The target is a YbhB/YbcL family Raf kinase inhibitor-like protein from Thermococcus.

Target sequence: MDLEIGSVFHNGEYIPVEFTCDGENVNPPIFIGHIDPEVKSLVIIMDDPDAPGGTFTHWIAWNIPPLGEIPKGVPKQPEVDAPVHVIQGRNDFGMVGYGGPCPPRGHGIHHYHFKVYGLDTTLNLRPGSGRRELEEAMKGHVVQWGELVGLYRRD

Starting 67-residue minibinder: MREISEEKFLSFIEWLKEKGASQAKIMEFGYFYHQVIVRGVDFEDDEYGKEIKEEFFKEYDKFLESQ

Computed backbone of the complex, before any changes:
Amino acid sequence: MDLEIGSVFHNGEYIPVEFTCDGENVNPPIFIGHIDPEVKSLVIIMDDPDAPGGTFTHWIAWNIPPLGEIPKGVPKQPEVDAPVHVIQGRNDFGMVGYGGPCPPRGHGIHHYHFKVYGLDTTLNLRPGSGRRELEEAMKGHVVQWGELVGLYRRD
Amino acid sequence: MREISEEKFLSFIEWLKEKGASQAKIMEFGYFYHQVIVRGVDFEDDEYGKEIKEEFFKEYDKFLESQ
């Protein structure tokens, strides 16, 4: 069964400016429905496939408790204990944690995919690792996934 | 295009944070680095690409002079 992913904006709507580089640049709350009992941890990967030259990674985090919500504003550090326990990696801005939409001005609407994966294990992956290492560690462990797509543009 | 290692780029970002650069500017420079310097995407066909390239290297040269 696929995960149902929600936030304070609906799938296909604009992401509120608070969650972008033009605002406070904090992650939106992420609501996760239909988590199977076999899921031991969640992974989130937020990316933009519309970026010139290929997909741009905005947020990677793992070992998230399968609790149905990732709260707004997770601190931008490799290892977080509150408000939830989470391990975060380096995004394509060169920062750890969430980096909100910041598309080139004049390039039109970009689609931002908040992809959540339910894993049958936790991962033994060093905090601050990159996307390639995360995807490699996830292989063979994904039992559910879902996504939420938000829009943003800058003029 | 000038080549900038990931290690040097991360040092540059930390230097920018210490100098009080806005989060938006740091993110714009990170985007430029990844797309243009690492991936070789050509932004120079529009005004935004020209502006961010000029700003990036202006600040990057200041960073190098400060090291």
């Amino acid at each position: 069964m696929d995960l149902e992913i929600g936030s304070v904006f609906h799938n296909g709507e604009y992401i509120p400016v608070e969650f972008t580089c033009d605002g406070e640049n904090v992650n939106p709350p992420i609501f996760i429905g239909h988590i199977d009992p076999e899921v031991k941890s969640l992974v989130i990967i937020m990316d933009d496939p519309d970026a010139p030259g290929g997909t741009f990674t905005h947020w990677i985090a793992w070992n998230i408790p399968p609790l149905g919500e990732i709260p707004k504003g997770v601190p931008k550090q490799p290892e977080v204990d509150a408000p939830v326990h989470v391990i975060q990696g380096r995004n394509d801005f060169g920062m750890v944690g969430y980096g909100g939409p910041c598309p080139p001005r004049g390039h039109g609407i970009h689609h931002y995919h908040f992809k959540v994966y339910g894993l049958d294990t936790t991962l033994n992956l060093r905090p601050g690792s990159g996307r390639r290492e995360l995807e490699e560690a996830m292989k063979g462990h994904v039992v559910q996934w879902g996504e939420l797509v938000g829009l943003y543009r800058r003029d | 295009m000038r080549e900038i290692s990931e290690e040097k780029f991360l040092s540059f970002i930390e230097w920018l944070k210490e100098k009080g650069a806005s989060q938006a500017k740091i993110m714009e420079f990170g985007y430029f680095y990844h797309q243009v310097i690492v991936r070789g995407v050509d932004f120079e066909d529009d005004e935004y690409g020209k502006e961010i390239k000029e700003e990036f290297f202006k600040e990057y040269d200041k960073f190098l002079e400060s090291q």

The site is built mostly from loops, with the target's nonpolar Pro52, Phe56, Phe93, Met95 and Pro104 set among charged residues. The binder meets it chiefly through its second helix and the following loop. All structures and binding effects here are computed predictions, untested by experiment. Each trial makes substitutions in the working design, the best binder so far.

With Met27 to Leu, Gly30 to Ser and Tyr31 to Asn, does binding match, exceed or fall short of the start?

Result: It is predicted to fall far short. Met27 originally nestles among target residues including Cys21, Phe93 and Met95, while Tyr31 lies against target Phe56, Phe93 and Pro104. The variant cannot be placed reliably, so lost nonpolar packing is only a possible cause.

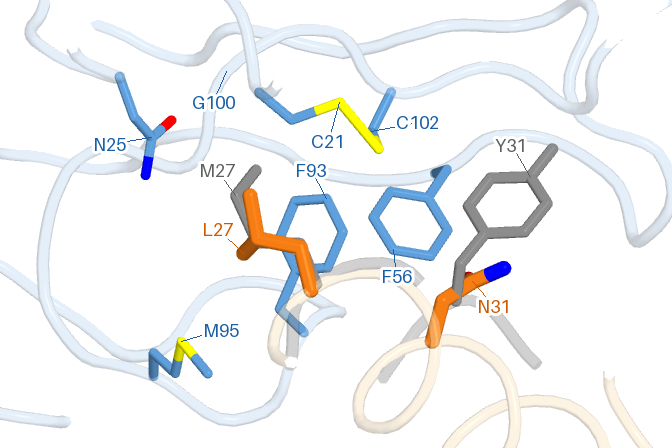
Met27 to Leu and Tyr31 to Asn, old side chains gray and new orange, with target residues including Phe56 and Phe93 in blue. Dashes in these pictures mark polar contacts in a single prediction; only those that persist from model to model count as bonds in the text.

Does Tyr31 to Trp help or hurt?

Result: Neither, by prediction. The larger ring keeps target Phe56 and Pro104 and trades Phe93 for Pro52, apparently an even exchange. Tyr31 stays.

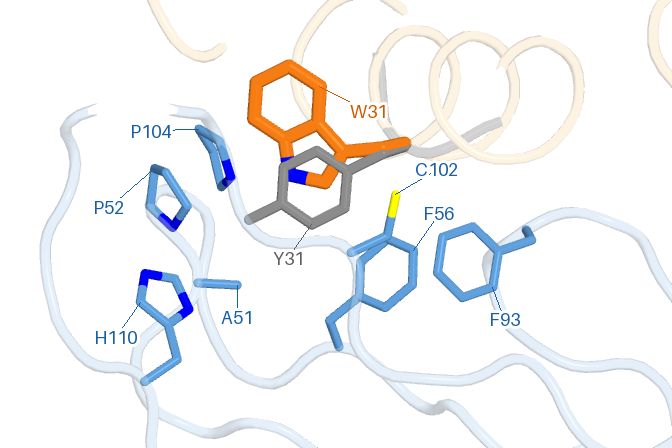
Tyr31 to Trp among target Pro52, Phe56, Phe93 and Pro104.

Would Leu10 to Asp, Glu28 to Tyr and Tyr31 to Ser let the binder outcompete the working design?

Result: Plausibly not; they look evenly matched, and nothing is kept. The binder shifts, and Ser31 misses target Pro104. Tyr28 replaces a salt bridge to target Arg154 with hydrogen bonds to that residue and the backbone of Cys102 and Pro103, which may compensate.

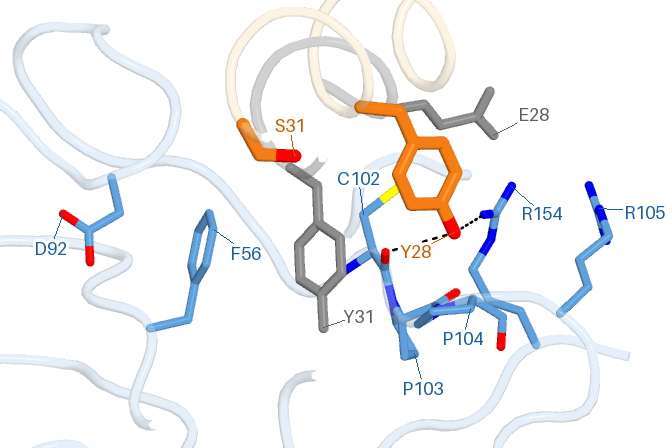
Glu28 to Tyr and Tyr31 to Ser near target Phe56, Cys102 and Arg154.

Should we expect Glu28 to Asp to boost binding?

Result: No, expect about the same binding. The shorter acid still pairs with target Arg154, suggesting either length serves. Glu28 stays.

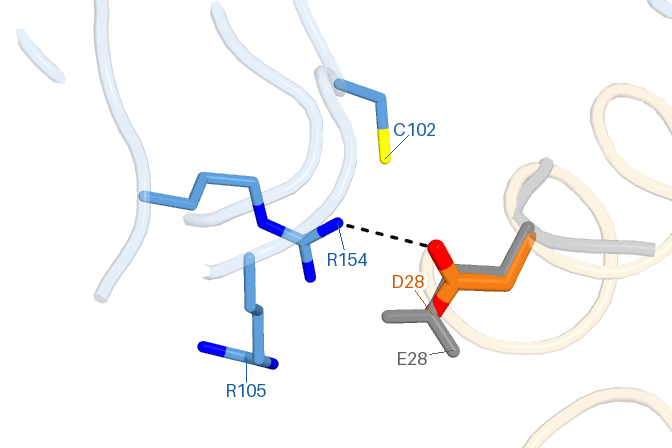
Glu28 to Asp beside target Arg105 and Arg154.

With Tyr48 to Trp, does the binder hold on as well as before?

Result: Yes, and it is predicted to hold better. On the third helix, Tyr48 touches target Pro104 and Arg105, whereas Trp48 rests on Pro104 alone. Its broad ring may fit the proline more snugly. Trp48 joins the working design.

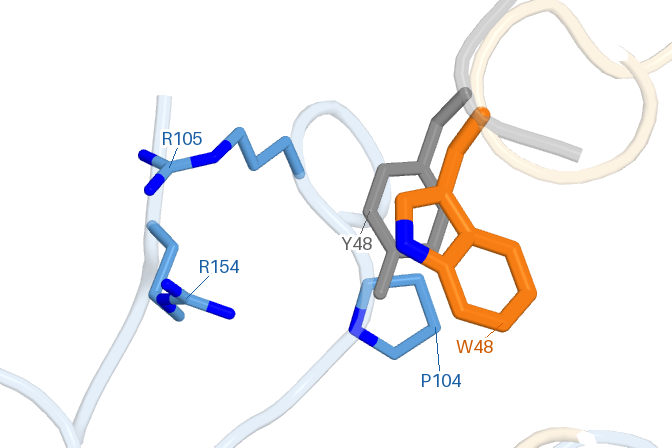
Tyr48 to Trp beside target Pro104 and Arg105.

Would Phe9 to Trp, Met27 to Leu and Asp46 to Lys tighten or loosen the grip?

Result: Loosen it, in the model. Trp9 gains a hydrogen bond to the backbone of target Phe93, but branched Leu27 loses target Asn25, Met95 and Gly100, and Lys46 gives up a hydrogen bond to target His107. Either loss could outweigh the gain.

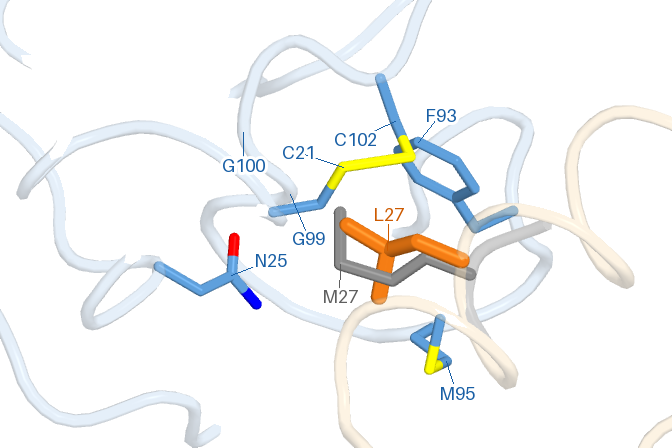
Met27 to Leu among target Cys21, Asn25, Phe93 and Met95.

Does a variant with Glu28 to Met, Val41 to Ile and Phe43 to Trp match, exceed or fall short of the working design?

Result: Its computed binding falls far short, with no dependable placement. Methionine cannot form the salt bridge to target Arg154, and the larger loop residues might crowd target Pro52, where Val41 and Phe43 normally sit.

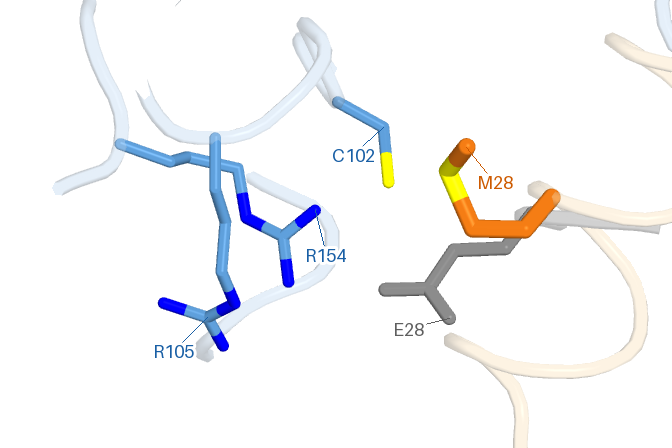
Glu28 to Met near target Cys102, Arg105 and Arg154.

Do Ala24 to Leu, Glu28 to Arg and Phe43 to Gln help or hurt?

Result: They hurt predicted binding. Leu24 settles against target Cys21, but Arg28 forfeits the pairing with target Arg154, and Gln43 loses the aromatic ring's contacts with target Pro52 and His107. The new packing seems insufficient to compensate.

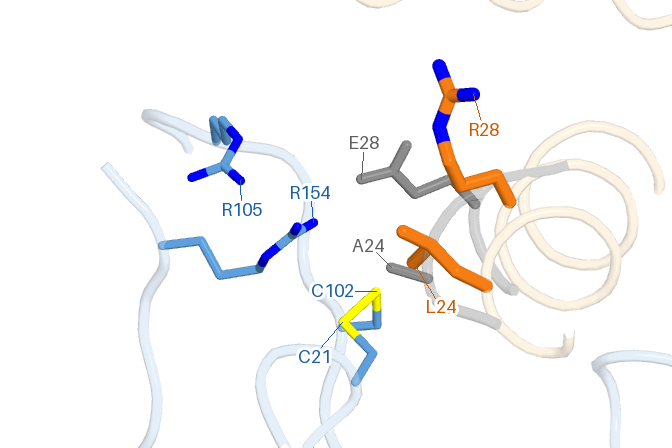
Ala24 to Leu and Glu28 to Arg near target Cys21 and Arg154.

Would a variant with Gly30 to Asp, Tyr31 to Leu and Phe43 to Tyr outcompete the working design?

Result: No, it is predicted to lose by a wide margin. Leu31 no longer reaches target Pro104, and Tyr43 loses target His107. Asp30 presses a charge against target Phe93, which glycine only grazes, and that may also be costly.

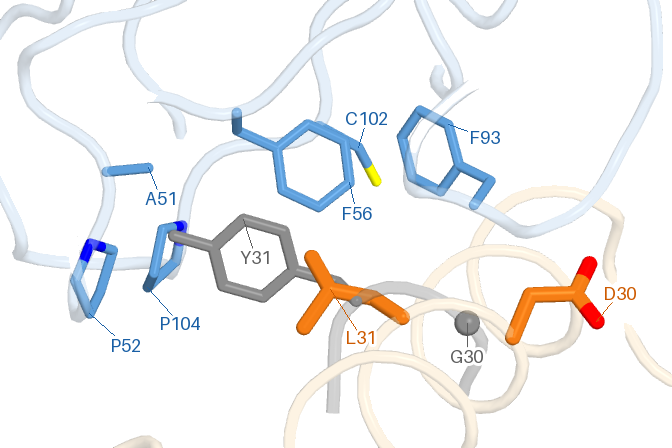
Tyr31 to Leu and Gly30 to Asp near target Phe56, Phe93 and Pro104.

Should we expect a boost from Leu10 to Trp, Met27 to His and Val41 to Asn?

Result: No, expect a steep decline. No trustworthy complex emerges to explain it. His27 and Asn41 bring polarity to positions that otherwise cover target Phe93 and Pro52, a plausible mismatch, while Trp10 adds bulk near target Gly94.

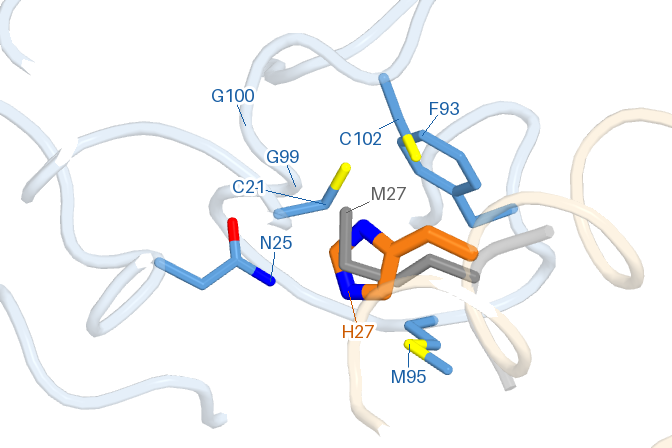
Met27 to His among target Cys21, Phe93 and Met95.

After Tyr31 to Leu, Arg39 to Leu and Trp48 to Val, does the binder hold on as well?

Result: No, its modelled hold is weaker. Leu31 loses target Phe93, and Val48 touches target Arg105 instead of Pro104. Leu39 has no polar group to replace arginine's hydrogen bonds to the target backbone at Gly54 and Thr55. All three may contribute.

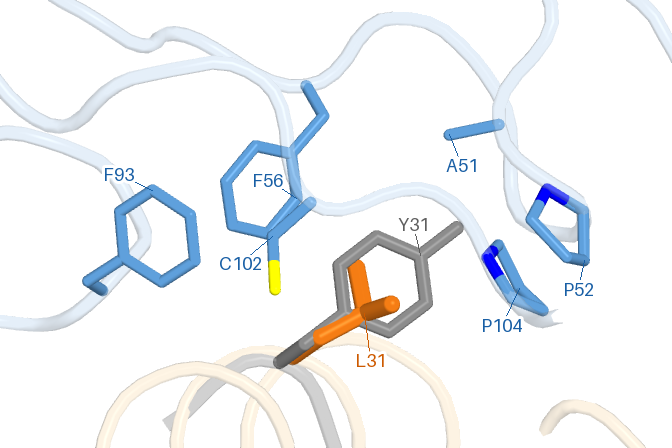
Tyr31 to Leu among target Phe56, Phe93 and Pro104.

Would Glu28 to Arg, Tyr31 to Gly and Phe43 to Val tighten or loosen the grip?

Result: Loosen it greatly, by prediction, leaving the bound arrangement uncertain. Likely reasons include removing two aromatic rings from the interface and facing target Arg154 with a like charge. Glycine may also destabilize the helix.

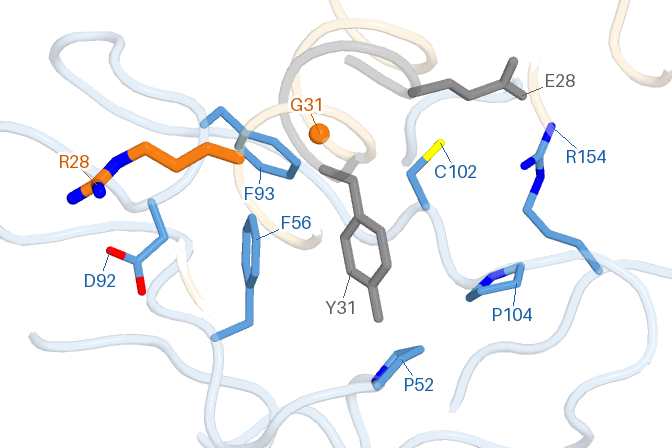
Tyr31 to Gly and Glu28 to Arg near target Phe56, Phe93 and Arg154.

With His34 to Phe, Phe43 to Ser and Asp46 to Thr, does binding match, exceed or fall short of the working design's?

Result: It is expected to fall far short. Phe34 cannot make histidine's hydrogen bond to target Asp92 and leaves target Phe56 for Phe93 and Gly94. Ser43 and Thr46 make no lasting contact, so both helix and loop appear to lose anchors.

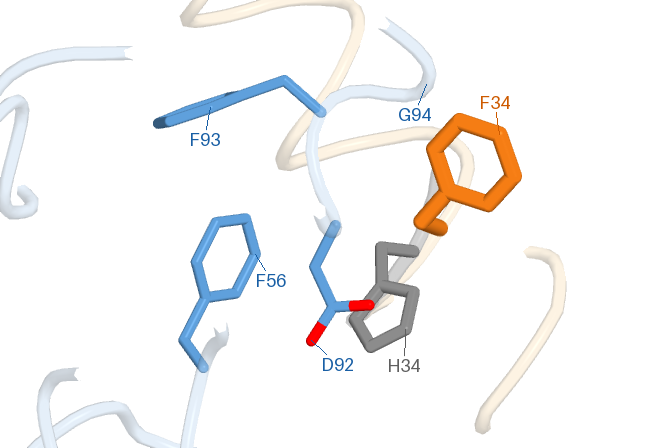
His34 to Phe beside target Phe56, Asp92 and Phe93.

Does Met27 to Phe help or hurt?

Result: It hurts predicted binding badly. The ring keeps target Phe93 and Met95 but loses Cys21, Gly100 and Cys102. The binder's Gln23 and His34 also lose hydrogen bonds to target side chains. This lone substitution suggests that the pocket needs methionine's slender, flexible shape as well as its nonpolar character.

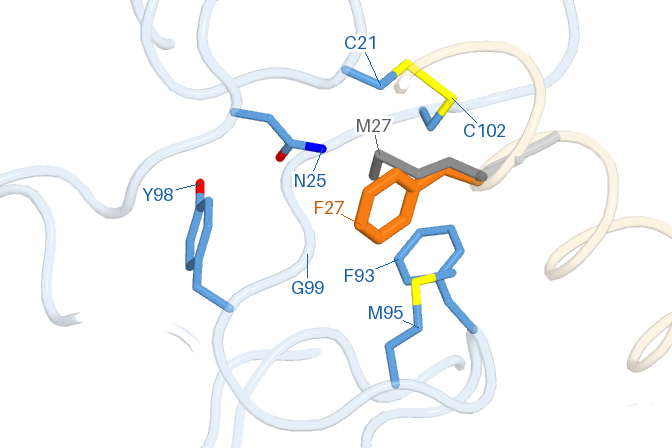
Met27 to Phe among target Cys21, Phe93, Met95 and Cys102.

Would the Gln23 to Glu variant outcompete the working design?

Result: Plausibly not; they look about equal. Glu23 keeps the hydrogen bond to target Asn25 and adds a salt bridge to target Lys76. The cost of drawing charges out of water may cancel the gain, and the substitution is set aside.

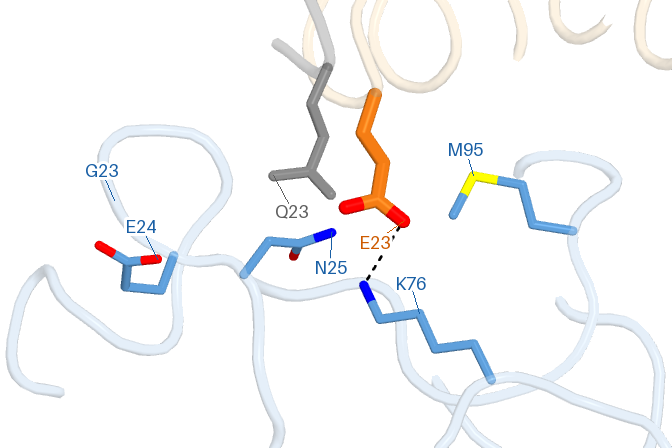
Gln23 to Glu beside target Asn25, Lys76 and Met95.

Should we expect Lys17 to Gln, Gln23 to Glu and Ala24 to Lys to boost binding?

Result: Yes, a boost is predicted, and all three enter the working design. Glu23 again pairs with target Lys76, and Lys24 bridges to target Asp22, despite sitting near the target's positive Arg105 and Arg154. On the first helix, Gln17 only brushes target Met95, while Phe9 and Leu10 gain packing. Since Glu23 alone is neutral, the benefit probably requires at least one of its companions.

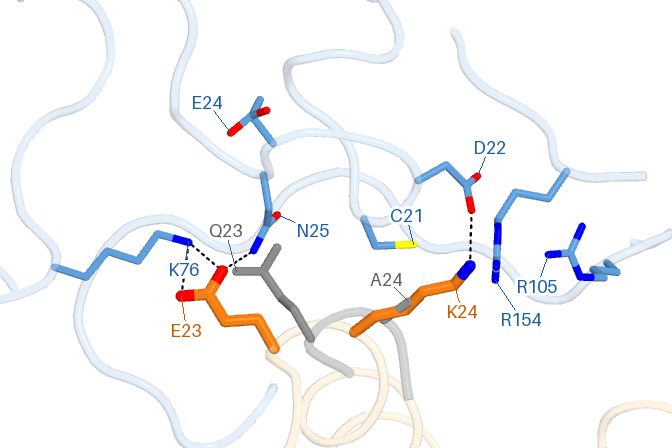
Gln23 to Glu and Ala24 to Lys near target Asp22, Asn25 and Lys76.

With Gly30 to Tyr, Arg39 to Tyr and Trp48 to Tyr, does the binder hold on as well as before?

Result: No, its computed hold is far weaker. Tyr39 loses the hydrogen bonds now made to the backbone of target Gly53 and Gly54, and Tyr48 reverses an earlier gain. Tyr30 covers target Phe93 and Gly94 as the binder's Phe9 leaves them, suggesting competition for space.

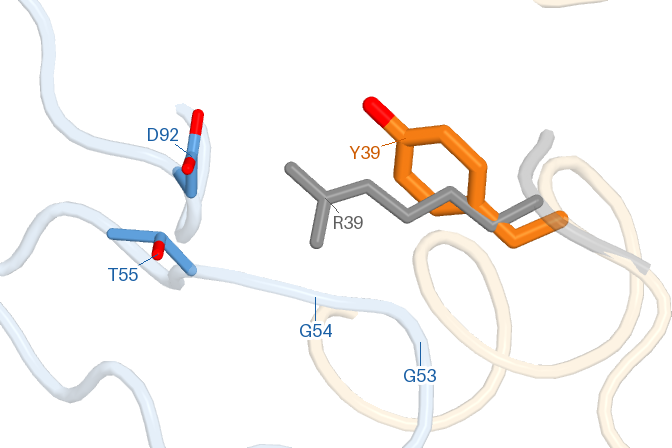
Arg39 to Tyr beside target Gly53, Gly54 and Thr55.

Would Gln17 to Glu, His34 to Tyr and Arg39 to Glu tighten or loosen the grip?

Result: Loosen it sharply, in the model. Tyr34 touches target Asp92 without a hydrogen bond and loses target Phe56. Glu39 rests on target Gly53 but cannot donate hydrogen bonds as arginine does. These missing polar links plausibly drive the decline.

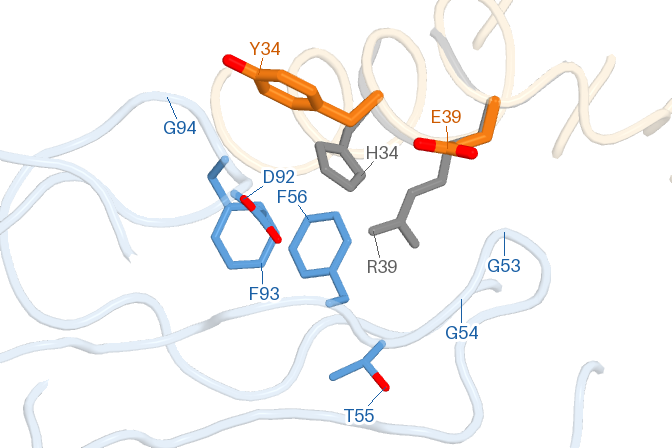
His34 to Tyr and Arg39 to Glu near target Gly53, Phe56 and Asp92.

Does the Glu59 to Leu variant match, exceed or fall short of the working design?

Result: Its predicted binding falls short. Neither side chain at this third-helix position steadily touches the target, so the contacts do not explain the loss.

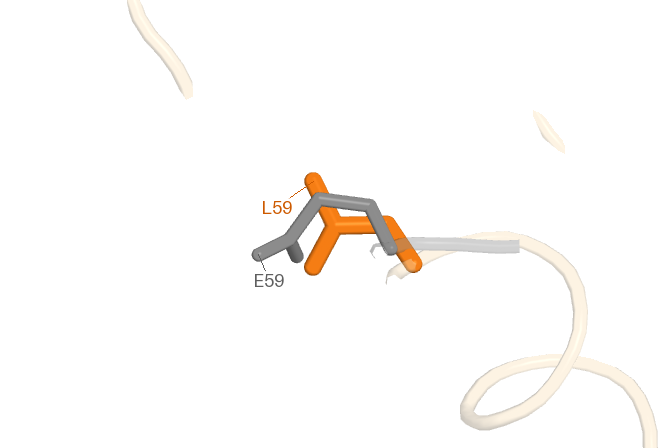
Glu59 to Leu, with no target residue close enough to draw.

The best design overall carries Lys17 to Gln, Gln23 to Glu, Ala24 to Lys and Tyr48 to Trp. It is predicted to bind far better than the start, with a confidently modelled interface.

Final sequence: MREISEEKFLSFIEWLQEKGASEKKIMEFGYFYHQVIVRGVDFEDDEWGKEIKEEFFKEYDKFLESQ

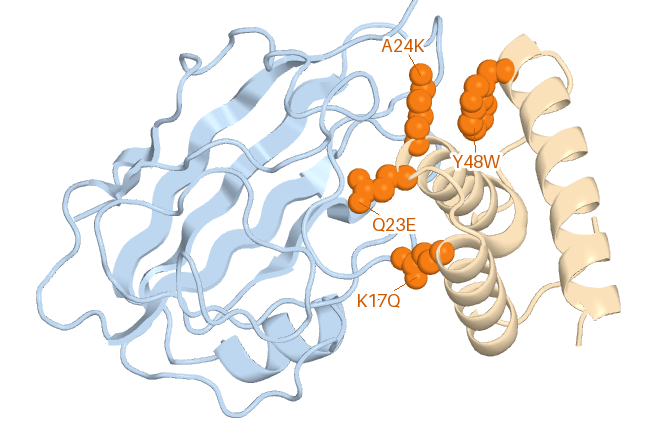
The final complex, target pale blue and binder pale orange, with side chains that differ from the start as orange spheres.

For this target, the predictions favor a nonpolar center on the binder's second helix: flexible Met27 in the pocket by target Cys21, Phe93 and Met95, and Tyr or Trp at 31 over target Phe56 and Pro104, although Ser31 is tolerated in one combination. Further along, they favor Val41 and Phe43 against target Pro52, and Trp48 against target Pro104, the only substitution to improve predicted binding alone.

Around this center, the favored side chains have polar partners on the target: Glu23 and Lys24, introduced with Gln17, meet target Lys76 and Asp22, His34 meets target Asp92, Arg39 the target backbone near Gly54, and Asp46 target His107. Either acid serves at binder position 28.

The predictions argue directly against Phe27 and Leu59 in the binder. With less certainty, because these changes come in groups, they also disfavor other replacements for Met27, Arg at 28, bulk or charge at 30, small or polar residues at 43, and giving up the hydrogen bonds at 34, 39 and 46.